Designing a minibinder against BolA

The starting design is a helical minibinder of 86 residues, modelled against a BolA protein from the Pasteurellaceae. It lays one loop along the edge of a target strand and rests its third helix on the helical surface next door. All structures and binding effects here are computed rather than measured, and they may be mistaken.

Target sequence: MEPKQIEEILVAALDADEIHVQGEGSHFGVIVVSDSIAALSPVKRQQVVYAPLTERDLFATGAIHALTIKVFSKEKWKNERLLNMVG

Starting binder: SEMLAEMRAMAAVLLRMGRRYGVDPDAVRELRARESEEAYRELREMAEWIFKEAVRLGLPEDVSEVGDLLTPREKRELRREVRRRQ

Here is the predicted structure of the unmutated complex.
Amino acid sequence: MEPKQIEEILVAALDADEIHVQGEGSHFGVIVVSDSIAALSPVKRQQVVYAPLTERDLFATGAIHALTIKVFSKEKWKNERLLNMVG
Amino acid sequence: SEMLAEMRAMAAVLLRMGRRYGVDPDAVRELRARESEEAYRELREMAEWIFKEAVRLGLPEDVSEVGDLLTPREKRELRREVRRRQ
Repeated sequence: MEPKQIEEILVAALDADEIHVQGEGSHFGVIVVSDSIAALSPVKRQQVVYAPLTERDLFATGAIHALTIKVFSKEKWKNERLLNMVG
Repeated sequence: SEMLAEMRAMAAVLLRMGRRYGVDPDAVRELRARESEEAYRELREMAEWIFKEAVRLGLPEDVSEVGDLLTPREKRELRREVRRRQ
């Protein structure tokens, strides 16, 4: 599974300003920049982003084995982007 | 207190196994650090959600690990919820 494939799924499913996907093999990190999703509780943010991926059986098939999801408001992303896009 | 001990136990499990479920470890550590009733409820909701997903995905080691945070009654109700959604 390639990061771009995950990005395309999430872009189609989520109301987000930016989506960044990194990783290799079956291990991925996802950053979602969205004021509406960031306004949700921590658990609801994870559920909203996770749902489109699980609906496509990506975890059941093993295409994704490990995933980290981070959600930022647009304002908070301005302060965090260098830390999260470097390395 | 019993709440704080439960929060630490929940956070430890979520940090250890949560990556399959998209868990943000920084969010878990922040909730643990707040030591509030609201943070406790959010950690608990996350554990319950992971239990349901592990059941749905058929991952018995994950079910057992996160299930240790839950009572037998709670586990029965959560399994019932998974069945209704199928």

At the end of the binder's first helix, R19 rests on the target's A66 and makes a main-chain hydrogen bond with L67. In the loop that follows, Y21 lies against target Y50 and G22 pairs its backbone with target I69. Binder D24 and D26 form salt bridges to target K70.

Along the binder's third helix, E42 meets target P42, E45 and M46 meet V43, and W49 covers Q46, Q47 and Y50. Further on, binder E53 touches Y50, R56 hydrogen-bonds to T54, and L57 sits against F59 and A60.

Each candidate is made from the parent sequence, meaning the best design so far, and is compared with it. Swaps always refer to binder residues.

1. The W49S/E53L/R56K variant is predicted to bind the target far less strongly than the parent sequence. It has no reliable pose, so we can only reason from the old contacts. Serine cannot cover the surface that tryptophan spans across target Q46, Q47 and Y50. Leucine changes another neighbour of Y50, and lysine may not reproduce the arginine's hydrogen bond to T54. The missing ring is a plausible cause, but the three swaps cannot be separated.

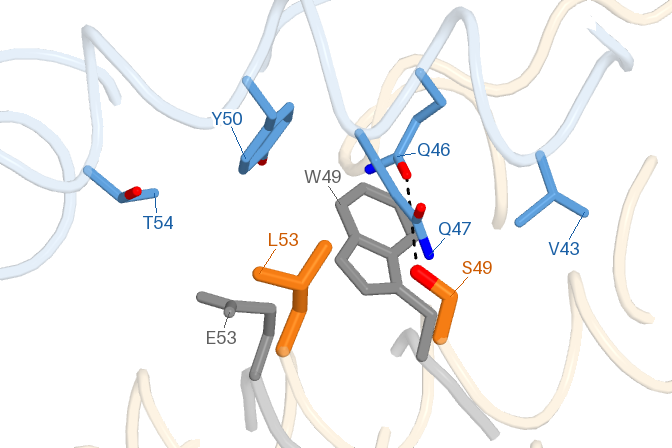
W49S and E53L near target Q46, Q47 and Y50, with old side chains in gray, new ones in orange and target residues in blue. These views use one predicted model apiece and draw its polar contacts as dashes; only those that persist from model to model count as bonds in the text.

2. In the R19F/E42Q/L57F variant, the computed association with the target is weaker than in the parent. The new contacts are uncertain. Phenylalanine puts a rigid ring where flexible R19 lies on target A66, and another where L57 fits against F59 and A60. Glutamine keeps the length of E42 beside target P42 but removes its charge. Either ring could be an awkward fit, even where the surface is hydrophobic.

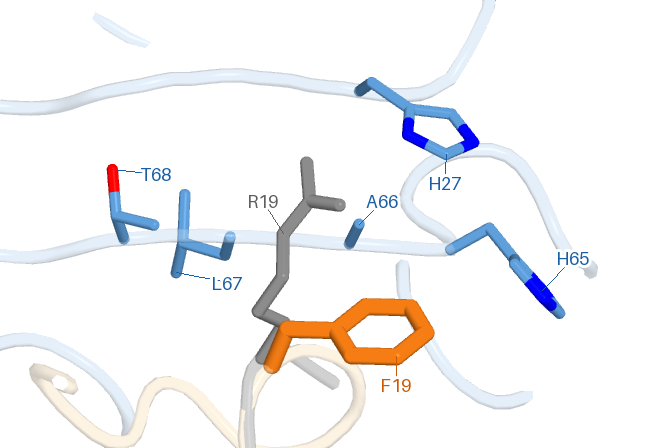
R19F beside target A66, L67 and T68.

3. Carrying G22R/A27L, the binder forms a modelled interaction that is much weaker than the parent's, and it finds no dependable placement. Binder A27 only grazes target P42, and leucine may be too long for that gap. G22 brings the loop backbone right up to target I69. Glycine allows close approaches and backbone angles that other residues find difficult, so an arginine could well disturb the pairing.

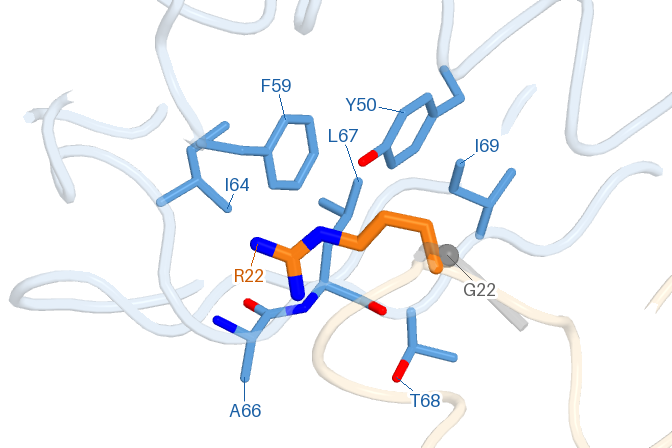
G22R overlaid on the parent's pose, near target L67, T68 and I69.

4. If the binder acquires Y21V/D26Q/E45W, the complex is expected to be far less stable. No convincing arrangement emerges. Valine has much less reach than the tyrosine that lies on target Y50, glutamine cannot keep the salt bridge to K70, and tryptophan adds considerable bulk against V43. Separate parts of the interface change together, and any of them could account for the loss.

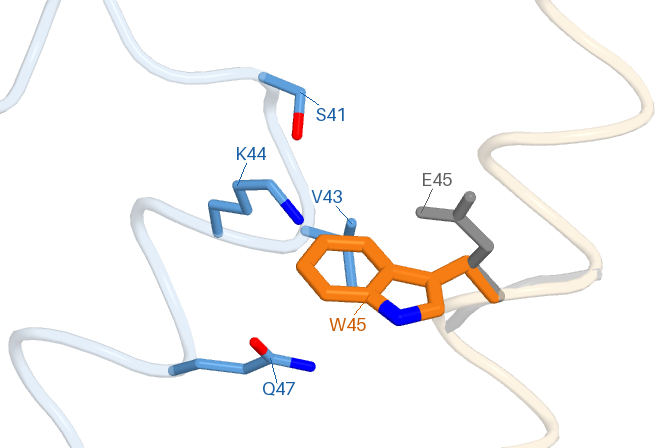
E45W overlaid on the parent's pose, near target S41, V43, K44 and Q47.

5. The R19H/E42K variant appears, in the model, to bind much less strongly than the parent. Its position on the target is unresolved. Histidine offers a short ring in place of the long arginine chain against target A66. Lysine reverses the charge beside target P42, in a stretch that also carries K44 and R45, so repulsion is one possible contributor.

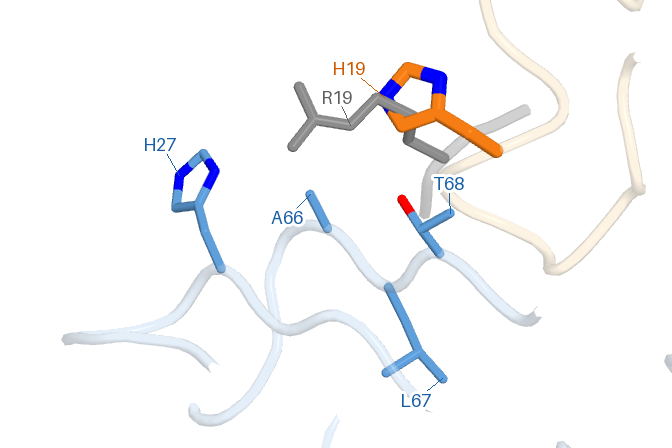
R19H beside target A66, L67 and T68.

6. With V23S/E53V/R56N, the predicted hold on the target is far weaker than the parent's, and the pose is in doubt. Binder V23 only brushes target Q46, L67 and T68, though it may help shape the loop. Valine at 53 is shorter than the glutamate that reaches Y50 and less comfortable in a helix. Asparagine at 56 probably falls short of T54, but that alone need not explain the result.

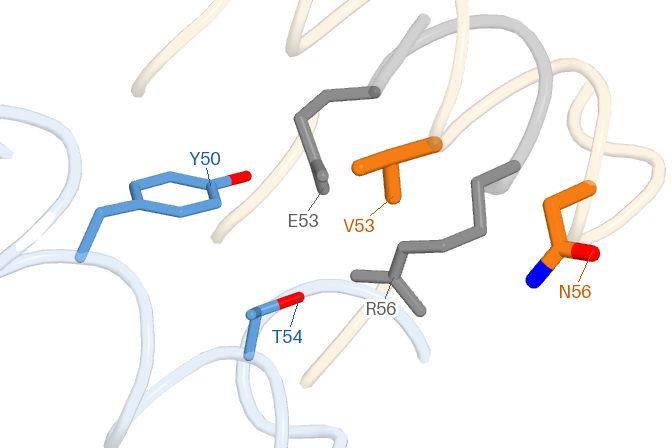
E53V and R56N overlaid on the parent's pose, next to target Y50 and T54.

7. Carrying R19V/W49Q/L57W, the binder makes a computed interaction weaker than that of the parent. There is no trustworthy pose to inspect. Valine shortens the side chain on target A66, and glutamine removes the aromatic face from Q46, Q47 and Y50. Tryptophan at 57, like phenylalanine in candidate 2, may be more than the site at F59 and A60 can accommodate.

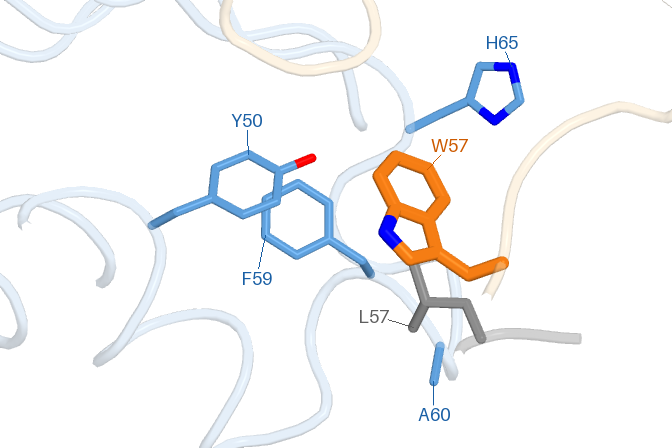
L57W near target Y50, F59, A60 and H65.

8. Given G22N/E53K/L57Q, the complex is predicted to be much less stable, with no well-defined binding mode. Asparagine is often a reasonable stand-in for glycine in a turn, but it still adds a side chain where the loop meets the target strand. Lysine reverses the charge next to target Y50, and glutamine brings a polar amide to the nonpolar F59 and A60. Each is a credible liability.

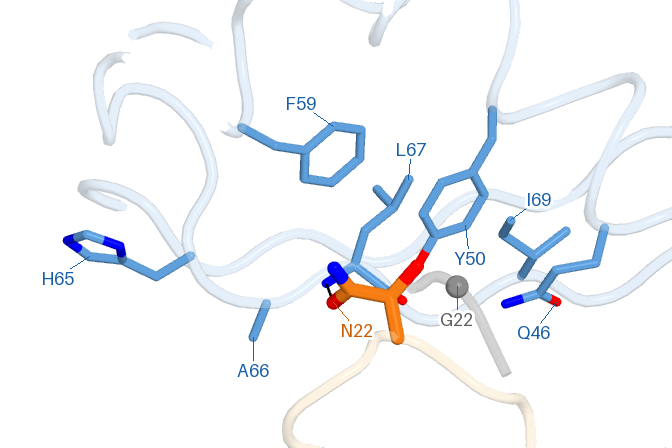
G22N near target A66, L67 and I69.

9. By prediction, the Y21W/E42A/E45L variant binds far less strongly than the parent. It cannot be placed with confidence. Tryptophan enlarges the ring against target Y50, alanine trims the contact with P42, and leucine replaces an acid beside V43. Leucine next to valine looks sensible on paper, but any benefit is outweighed here, and the old contacts do not tell us by what.

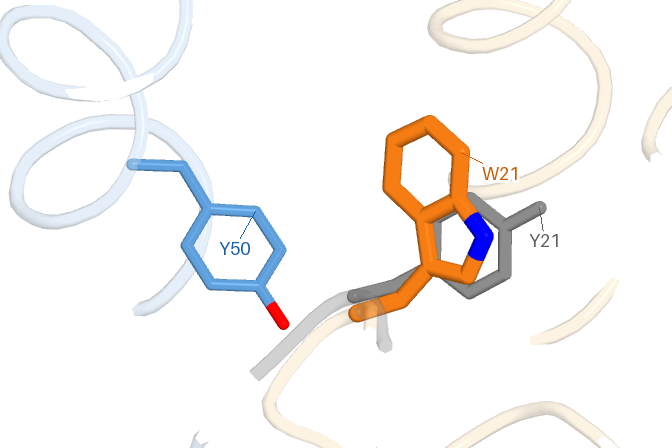
Y21W next to target Y50.

10. In the A27V/W49F variant, the modelled association is stronger than in the parent. Valine now rests properly on target P42, which alanine only grazed. Phenylalanine keeps the contacts with Q47 and Y50 while giving up Q46. Elsewhere, binder M46 reaches P42, E42 hydrogen-bonds to the backbone of target V43, and E53 hydrogen-bonds to Y50. A slightly larger side chain at 27 and a smaller ring at 49 may let the helices seat better, though neither swap is tested alone. Both are carried into the new parent.

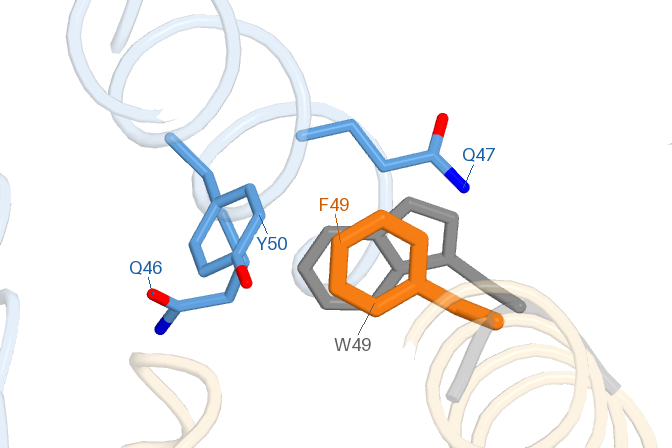
W49F against target Q46, Q47 and Y50.

11. Carrying R20M/D24I/D26N, the binder is computed to form a far weaker interaction than the parent does. The pose becomes unreliable. Binder R20 has only glancing contacts, around target Y50, F59 and H65 to L67, whereas D24 and D26 both form salt bridges with K70. Isoleucine and asparagine leave that lysine without either acidic partner. This is the most obvious explanation, although losing the arginine may matter too.

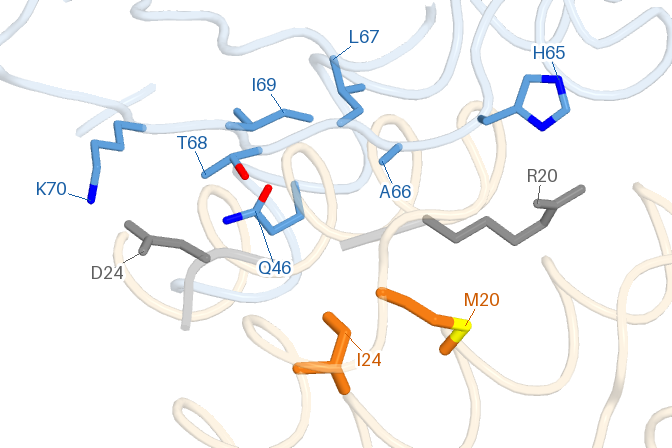
D24I and R20M overlaid on the parent's pose, along target H65 to K70.

12. Once the binder takes on E42D/E45N/M46L, the complex is expected to be more stable. Aspartate stays on target P42 but loses the hydrogen bond to the V43 backbone. Asparagine and leucine both lie against V43, and leucine lacks the methionine's contact with P42. Hydrogen bonds from binder E53 to Y50 and T54, and from R56 to T54, also disappear. The contacts therefore do not explain the gain; perhaps shorter, less flexible side chains suit this snug patch. All three swaps join the parent.

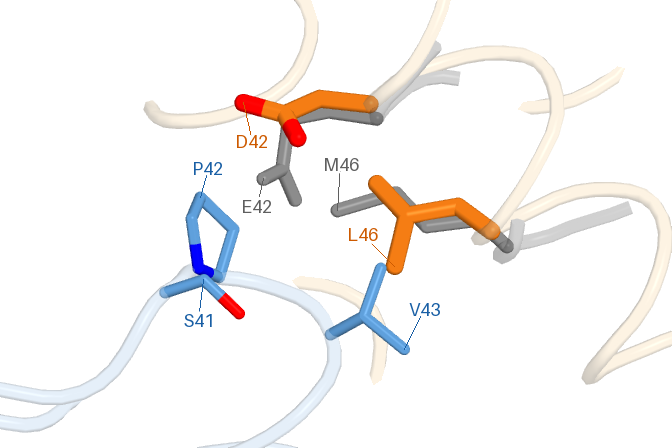
M46L and E42D beside target S41, P42 and V43.

13. The V13A/E37P/E48R variant seems, from the calculation, to bind more strongly than the parent. None of these positions touches the target steadily, before or after, so the cause is presumably indirect. Alanine suits the first helix better than valine, proline could stiffen the beginning of the third, and E48R changes the binder's charge. These remain guesses, and the swaps are carried forward together.

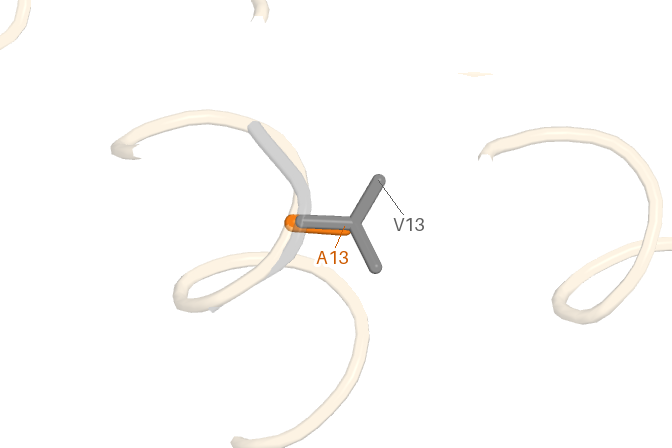
V13A, with no target residue close enough to be drawn.

14. In the E2A/M17D/R56L variant, the predicted grip on the target is stronger than in the parent. Positions 2 and 17 make no lasting contact, and leucine only skims target T54, on which the arginine rested. The notable change is in the loop, where binder R19 loses its backbone bond to target L67 and G22 loses its bond to I69. Binder R20 takes up the pairing with L67, lies on A66 and hydrogen-bonds to the backbone of H65. The loop seems to have shifted register along the strand, perhaps prompted by nearby M17D, although that swap is not isolated. This becomes the parent.

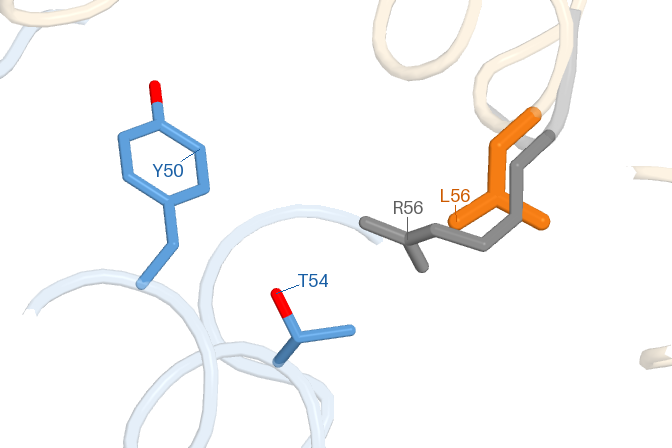
R56L near target Y50 and T54.

15. Carrying R20M/L56Y/L57D, the binder forms a modelled interaction much weaker than the parent's. Methionine still touches target H65 but loses the arginine's hydrogen bonds to it, along with the A66 contact and the L67 pairing. Tyrosine makes fuller contact with T54, while aspartate puts a charge against the ring of F59. Binder D24 also stops packing on K70, and F49 leaves V43. R20M appears in candidate 11 as well, which suggests that the arginine matters, but in both cases it has damaging-looking company.

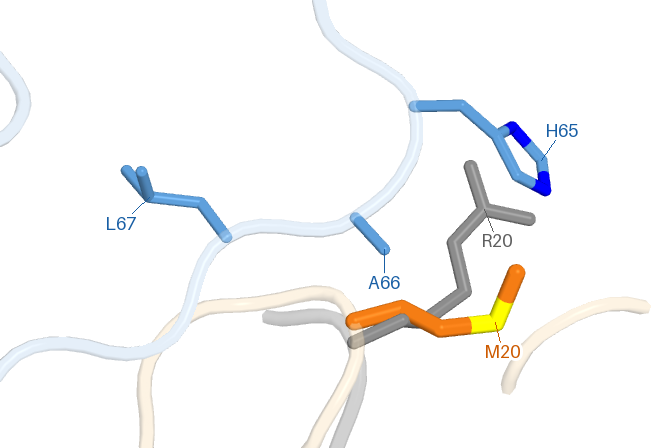
R20M beside target H65, A66 and L67.

16. Should the binder acquire G22Y/L46I/F49G, the complex is predicted to be far less stable. No credible pose remains. Tyrosine is likely to crowd the point where G22 now pairs with target L67, and isoleucine changes the shape presented to P42 and V43. Glycine at 49 strips away the ring that covers V43, Q46, Q47 and Y50, and probably weakens the helix too.

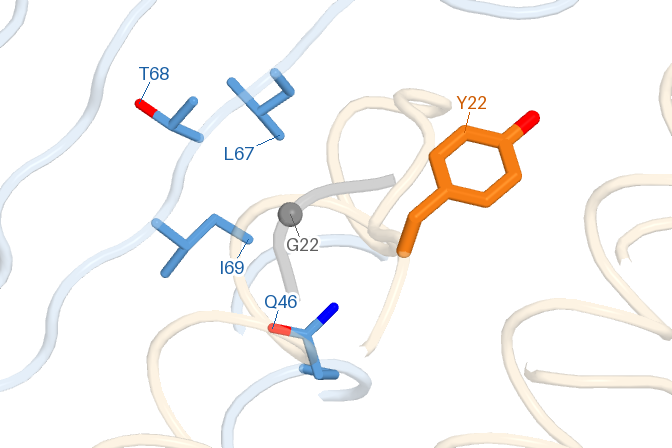
G22Y overlaid on the parent's pose, near target Q46, L67, T68 and I69.

The best design overall is candidate 14, which combines A27V/W49F, E42D/E45N/M46L, V13A/E37P/E48R and E2A/M17D/R56L. It is predicted to bind far better than the starting design, and its interface is modelled with confidence.

Final binder: SAMLAEMRAMAAALLRDGRRYGVDPDVVRELRARESPEAYRDLRNLARFIFKEAVLLGLPEDVSEVGDLLTPREKRELRREVRRRQ

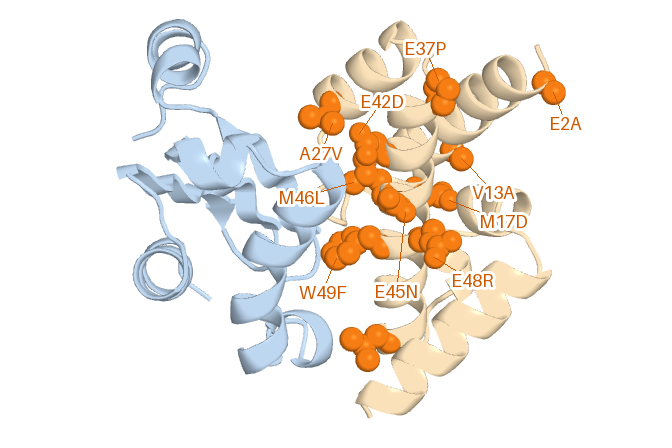
The whole final complex, with the target in pale blue, the binder in pale orange and side chains that differ from the start as orange spheres.

Along the target's strand, the predictions favor a closely fitting loop with acidic residues at its far end. Binder R20 hydrogen-bonds to target H65, the backbones of R20 and G22 pair with L67, and the Y21 backbone bonds to Q46 and Y50. D24 and D26 supply the negative charge for target K70. Arginine at 19 and 20, tyrosine at 21 and glycine at 22 are worth keeping, since every candidate replacing one of them is predicted to bind less well.

On the target's helical face, the predictions favor compact side chains around one aromatic ring. Binder V27, D42, N45 and L46 enclose target P42 and V43, while F49 spreads over V43, Q46, Q47 and Y50. E53 flanks Y50, and L57 gives F59 a medium-sized aliphatic partner. A hydrogen bond from position 56 to T54 appears dispensable.

The changes to avoid are adding a side chain at 22, removing the ring at 49, neutralizing the acids facing K70, and putting bulky or polar residues at 57. Large hydrophobic residues at 45 and replacements for E53 also occur only in candidates with poorer predictions. Because every swap comes with others, these preferences are inferences from combinations, and positions away from the interface may contribute as well.